Side-chain edits in a minibinder against WhiB

The target was the transcriptional regulator WhiB from Actinomycetota.

Target sequence: MQNWRDHAACRQEDPDLFFPIGTTGPAQVQAQQAKRVCGHCPVREQCLDWALETGQSIGIWGGTTETERRSLRRRARSRPRSG

Starting binder: SPPERFQGALGRAADVLSKYNAGTATRGDVREFVSAAREAIELAAHPEENGLDPEPARHQLEWLLRTARVLYARPRLRTPALREVRRELERALA

Here is the predicted structure of the unmutated complex.
């Protein structure tokens, strides 16, 4: 289950990059940099699935912020795709 | 479960930070941050017993300490409990 972590691109980066304080100004720039690293990660989808399943409350996981993960969960739960 | 409680505590702390960034945080919100941080510290003190990976848990406590410092820098949010929990986080990470 956790074998995908060994292949994650973020393991070669400063861990703090993925834990910004806030969502605006410098924190937004930091989050975008973290998302770029995730964008080249070979296990990005596995990371995101894990973060959604485990309910990660902070940090950038699978190229997503907590706000984006909350929106993803809301969409999957309550919205039919189109009529 | 202890891992879910840990994430729940981090989520409560993140909600306080969100109110801070929106300019709406109160001293009541600071008390909630303190409560959440203390729960996270307790759970991370025994990570294997609580189903936590020590390295990610340490990084998440570091995020809490950085957040506590941000809150403490605002005089109207500065409380004795916030000062104390900041010190508790520093000890847990020492």

Every structure and binding effect described here was computed rather than measured, so even the plausible ones remain predictions.

The first mutant, with the starting binder as its parent, was Q7N/W63M. Binder Q7, on helix 1, hydrogen-bonded to target Q56 and S57, while binder W63, on helix 3, lay against target F19, I21 and I58 and hydrogen-bonded to the P20 backbone. Predicted binding was greatly reduced, and no reliable pose emerged. A shorter amide may have fallen short of its partners, or the aromatic ring may have been missed.

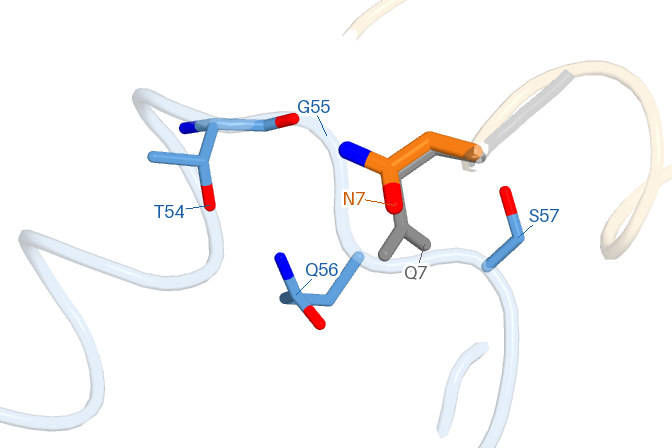
Q7N is overlaid on the parent's pose, with the old side chain gray, the new one orange and target T54, G55, Q56 and S57 blue. These views use one predicted model apiece and draw its polar contacts as dashes; the text counts only contacts that most of the models share.

Q7H/R66F replaced the same glutamine along with binder R66, which formed a salt bridge with target D16, touched I21 and hydrogen-bonded to the F19 backbone. This mutant ranked far lower and could not be placed with confidence. Phenylalanine cannot make arginine's polar contacts, though either edit could have caused the loss.

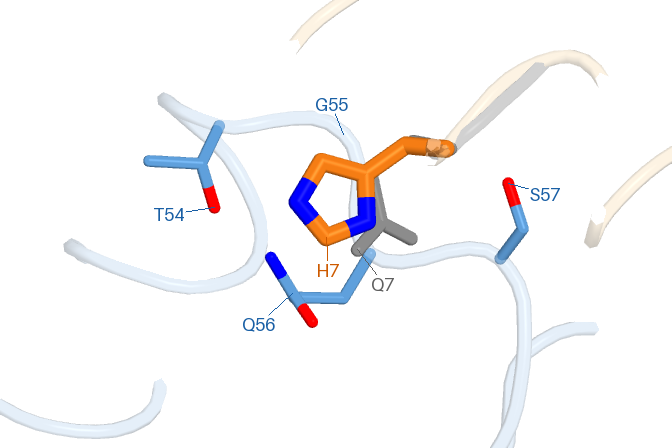
Q7H is overlaid on the parent's pose beside target T54 to S57.

H59I/R66K kept the charge at position 66 and changed binder H59, which rested on target P15 and F19. The pair was predicted to be neutral, and the parent was retained. I59 covered the same residues, and K66 still reached target D16 and I21. The hydrogen bond to the target F19 backbone disappeared, as did that between binder Q60 and target Q56, but preserving charge and packing apparently sufficed.

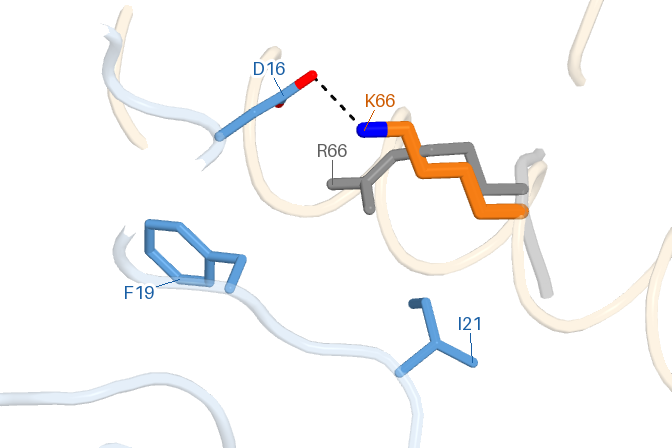
R66K is shown with target D16, F19 and I21.

Q7M/R66K combined that lysine, opposite target D16, with a nonpolar replacement for the glutamine bonded to target Q56 and S57. Computed binding went down sharply, leaving no dependable pose. Since lysine had been tolerated in the previous mutant, loss of the Q7 amide was the likelier cause.

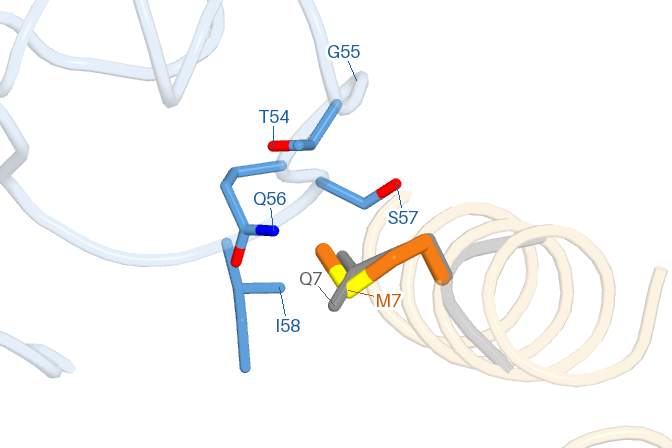
Q7M is overlaid on the parent's pose near target T54 to I58.

Q7S/L10V shortened both binder Q7 and binder L10, which leaned on target I58. The modelled interface deteriorated. V10 still met target I58, but S7 kept only the hydrogen bond from its own backbone to target S57. Serine probably lacked the reach for glutamine's other contacts, although valine may also have contributed.

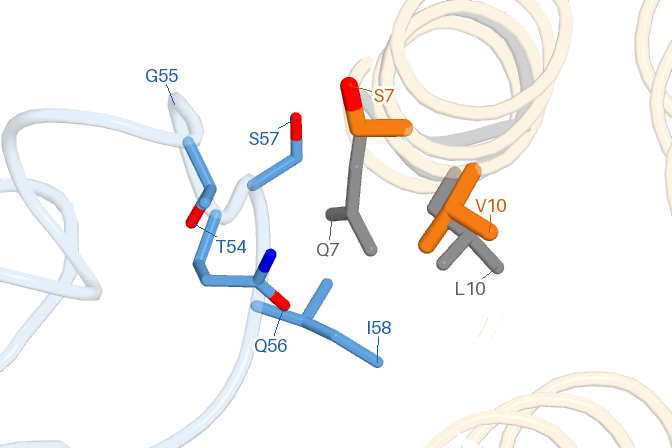
Q7S/L10V is shown with target T54 to I58.

Q7F/A14M put larger, nonpolar side chains in place of binder Q7 and of binder A14, which only grazed target I58. The combination was predicted to be strongly deleterious. With no trustworthy pose to inspect, lost hydrogen bonds and crowding were both possible explanations.

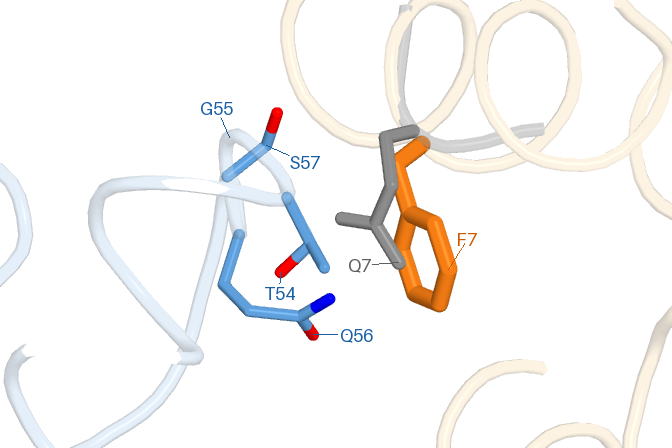
Q7F is overlaid on the parent's pose next to target T54 to S57.

Q60Y/W63Y changed two binder residues that shared target F19 and I58, with Q60 also hydrogen-bonding to target Q56. It ranked far below the parent, and its placement was uncertain. A rigid ring at position 60 may have fitted poorly where glutamine had been, but this mutant could not separate the two edits.

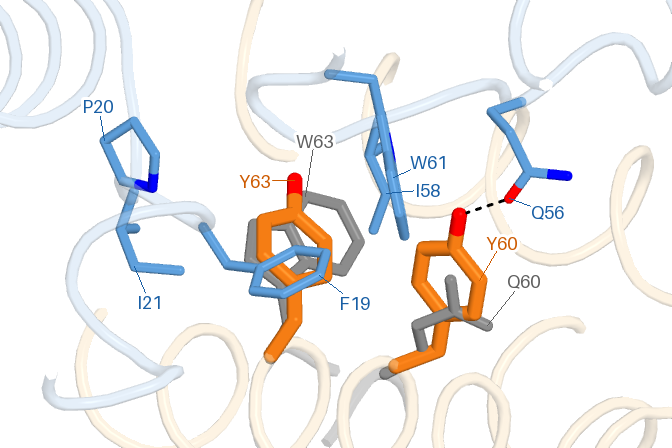
Q60Y/W63Y is shown with target F19, P20, I21, Q56, I58 and W61.

E62R reversed the charge of a binder glutamate that sat close to target D16, itself negative. The modelled interface improved greatly, and this mutant became the parent. R62 lay against target D16 and formed a salt bridge with it. The gain was probably so large because a single edit both removed a repulsion and added an attraction.

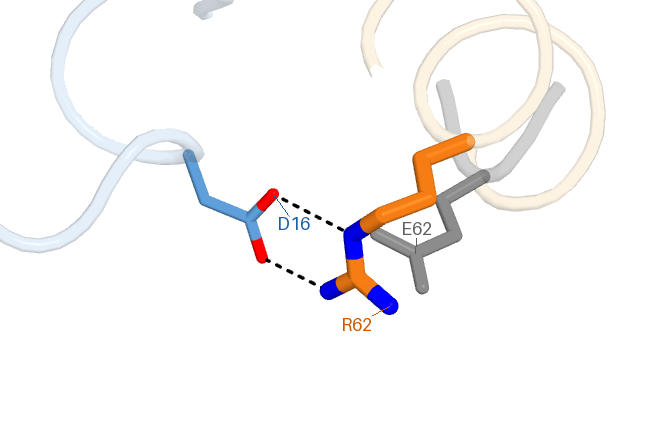
E62R is shown with target D16.

On this parent, R66W replaced the other binder arginine paired with target D16. Predicted binding was much reduced. W66 kept contact with target I21 but lost the salt bridge and the hydrogen bond to the target F19 backbone. Aromatic bulk seemed a poor substitute for positive charge here, even with binder R62 nearby.

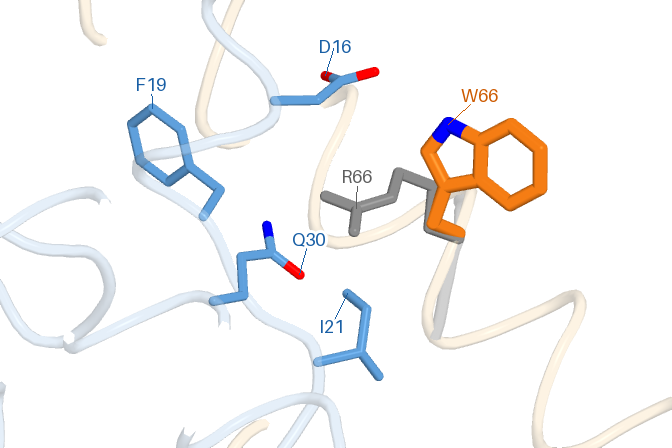
R66W is shown with target D16, F19, I21 and Q30.

Q7W changed only the binder glutamine, which in this parent nestled against target G55 and Q56 and hydrogen-bonded to S57. Computed binding went down steeply, with no convincing pose. This time the loss belonged to position 7 alone. Together with the earlier pairs, it suggested a site suited to glutamine's particular length and its ability to donate and accept hydrogen bonds.

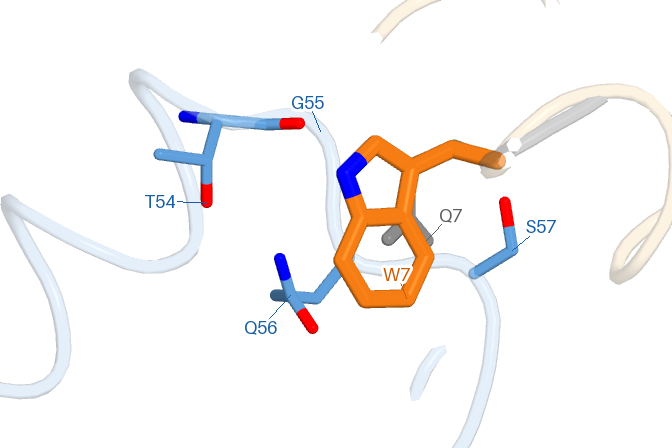
Q7W is overlaid on the parent's pose beside target T54 to S57.

D15R reversed a charge on binder helix 1, at a residue with no persistent target contact. Predicted binding was essentially unchanged, and the edit was not kept. The arginine found no steady partner either, suggesting that added positive charge helped only where it had something to pair with.

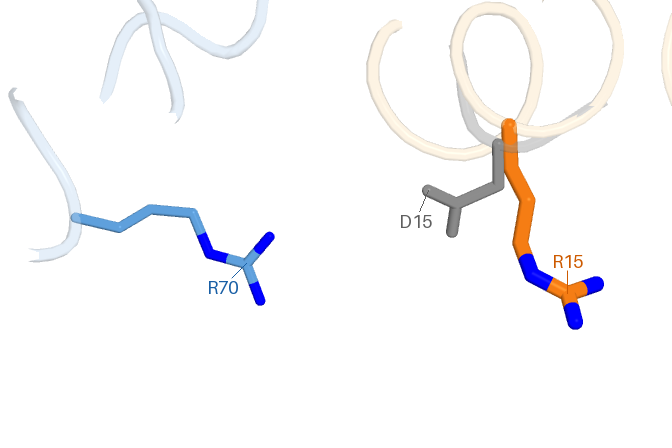
D15R is shown with target R70.

R62M put an uncharged side chain in place of a binder arginine that bridged to target D16. The mutant ranked lower. Methionine merely brushed the aspartate, which implied that the salt bridge had value beyond simply being rid of the original glutamate.

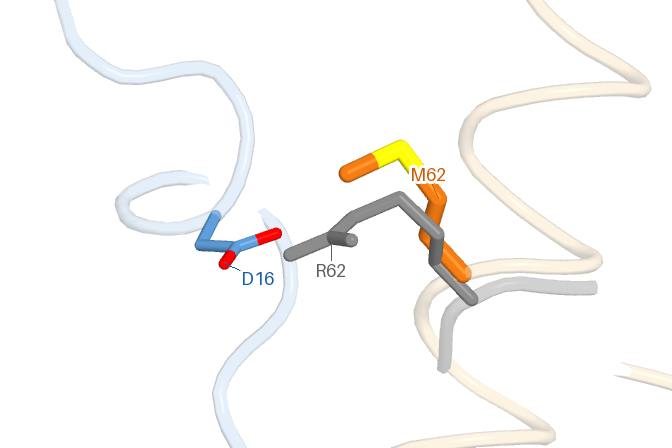
R62M is shown with target D16.

T67V exchanged a hydroxyl for a methyl group on a binder residue in glancing contact with target I21. The edit was predicted to be neutral and was left behind. Valine touched the isoleucine just as lightly, presumably because it reached no farther than threonine.

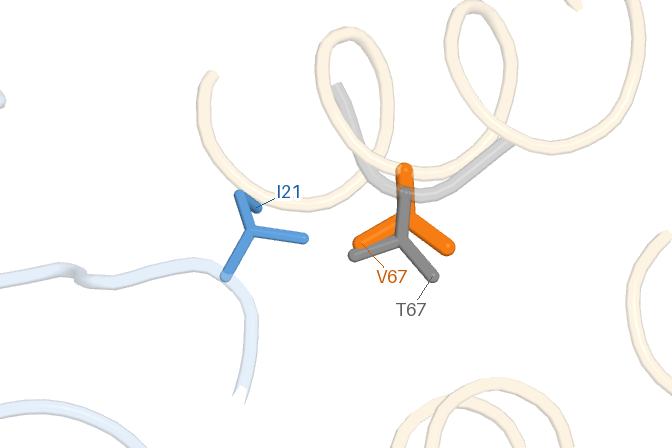
T67V is shown with target I21.

L17P introduced proline into binder helix 1, where leucine had rested against target I21. It ranked about level with the parent, which stayed in place. P17 maintained that contact, while binder P56 gained packing against target W61 and binder W63 lost its contact with target I21. Proline usually strains a helix, and the contacts did not clearly explain why it was tolerated.

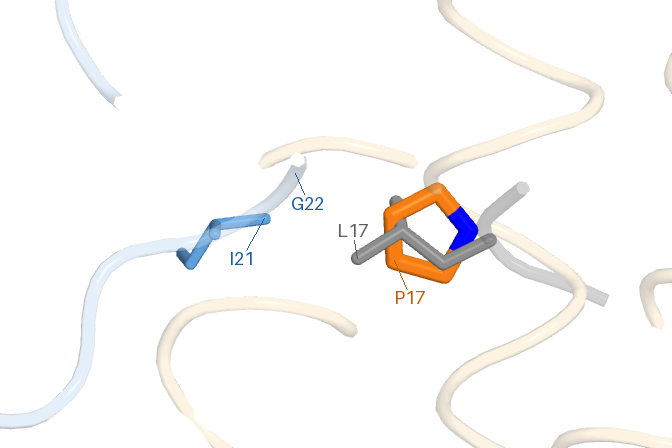
L17P is shown with target I21 and G22.

N21E placed a longer, charged side chain where binder N21 had scarcely reached target G22. Computed binding went up, and the edit joined E62R in a new parent. E21 settled against target G22 and hydrogen-bonded to the backbones and side chains of T23 and T24, while binder L17 also picked up target G22. A carboxylate readily accepts hydrogen bonds from backbone NH groups and threonine hydroxyls, which likely suited it to this loop.

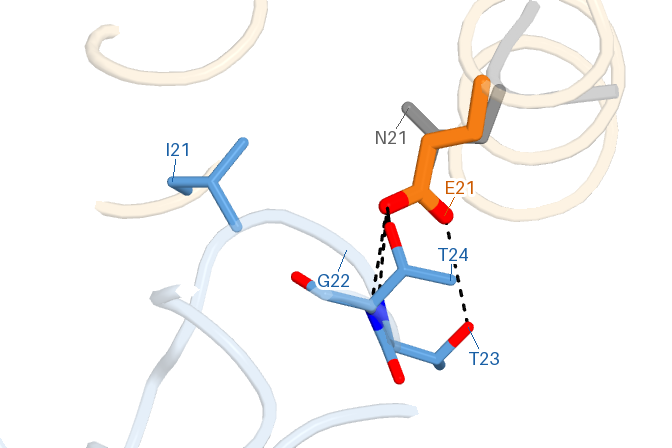
N21E is shown with target I21, G22, T23 and T24.

L17V/P56V altered binder L17, then touching target I21 and G22, and binder P56, which lay against target R5, W50 and W61. Predicted binding was improved, and both edits were carried forward. V17 retained target I21, and V56 retained target W50 and W61. Binder E21 gained packing against target T24, while binder W63 lost target I21. These contacts did not readily explain the gain, and neither valine could be credited alone.

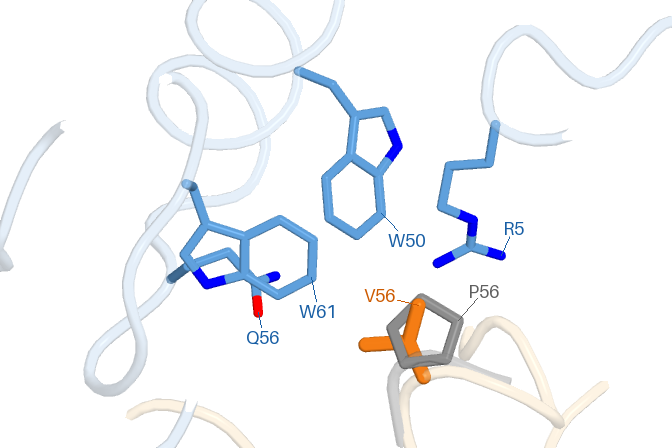
P56V is shown with target R5, W50, Q56 and W61.

W63Y replaced the binder tryptophan that now covered target F19 and I58 and hydrogen-bonded to the P20 backbone. Computed binding held about steady, so tryptophan stayed. Y63 lost the hydrogen bond but touched target F19, I21 and I58, suggesting that either ring could serve. This also pointed to Q60Y as the likelier trouble in Q60Y/W63Y, although the parents differed.

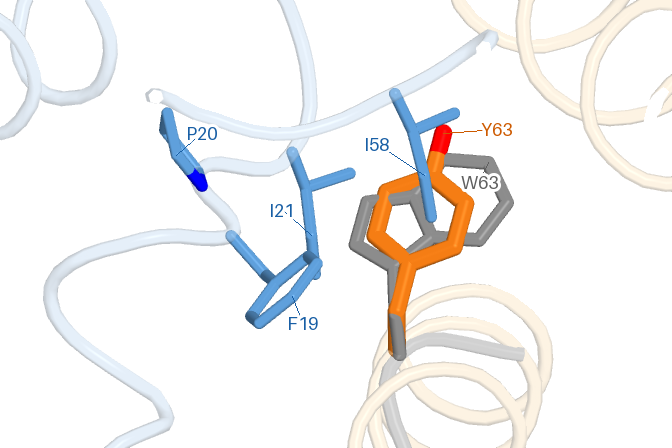
W63Y is shown with target F19, P20, I21 and I58.

The best design overall was L17V/N21E/P56V/E62R, which ranked far higher than the start and had a confidently predicted interface.

Its sequence: SPPERFQGALGRAADVVSKYEAGTATRGDVREFVSAAREAIELAAHPEENGLDPEVARHQLRWLLRTARVLYARPRLRTPALREVRRELERALA

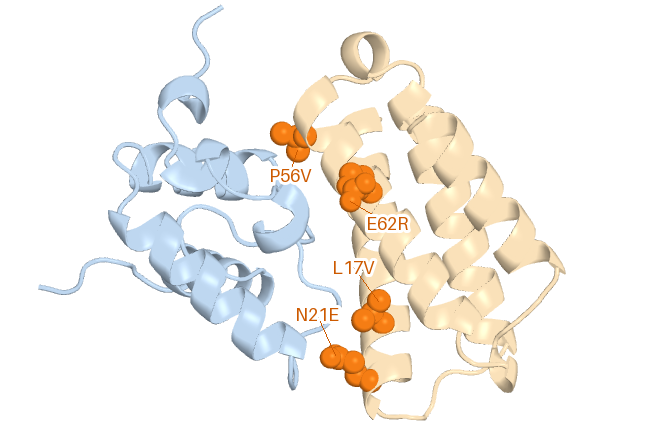
The whole final complex is shown with the target pale blue, the binder pale orange and the side chains that differ from the start as orange spheres.

Against this target, the predictions favored a nonpolar center flanked by well-matched polar contacts. At the center, an aromatic ring at binder position 63 joined binder L10, H59 and Q60 over the patch formed by target P15, F19 and I58. Modest nonpolar side chains sufficed at binder position 17, against target I21, and at binder position 56, against target W50 and W61.

Around that center, the predictions favored glutamine at binder position 7 for target Q56 and S57, glutamate at binder position 21 for target T23 and T24, and positive side chains at binder positions 62 and 66 for target D16. Binder D53 and E55 also formed modelled salt bridges with target R5 and R11, respectively, but were never varied. The predictions weighed against replacing binder Q7, placing an acid beside target D16, or trading either binder arginine there for an uncharged side chain, and more tentatively against a bulky ring at binder position 60.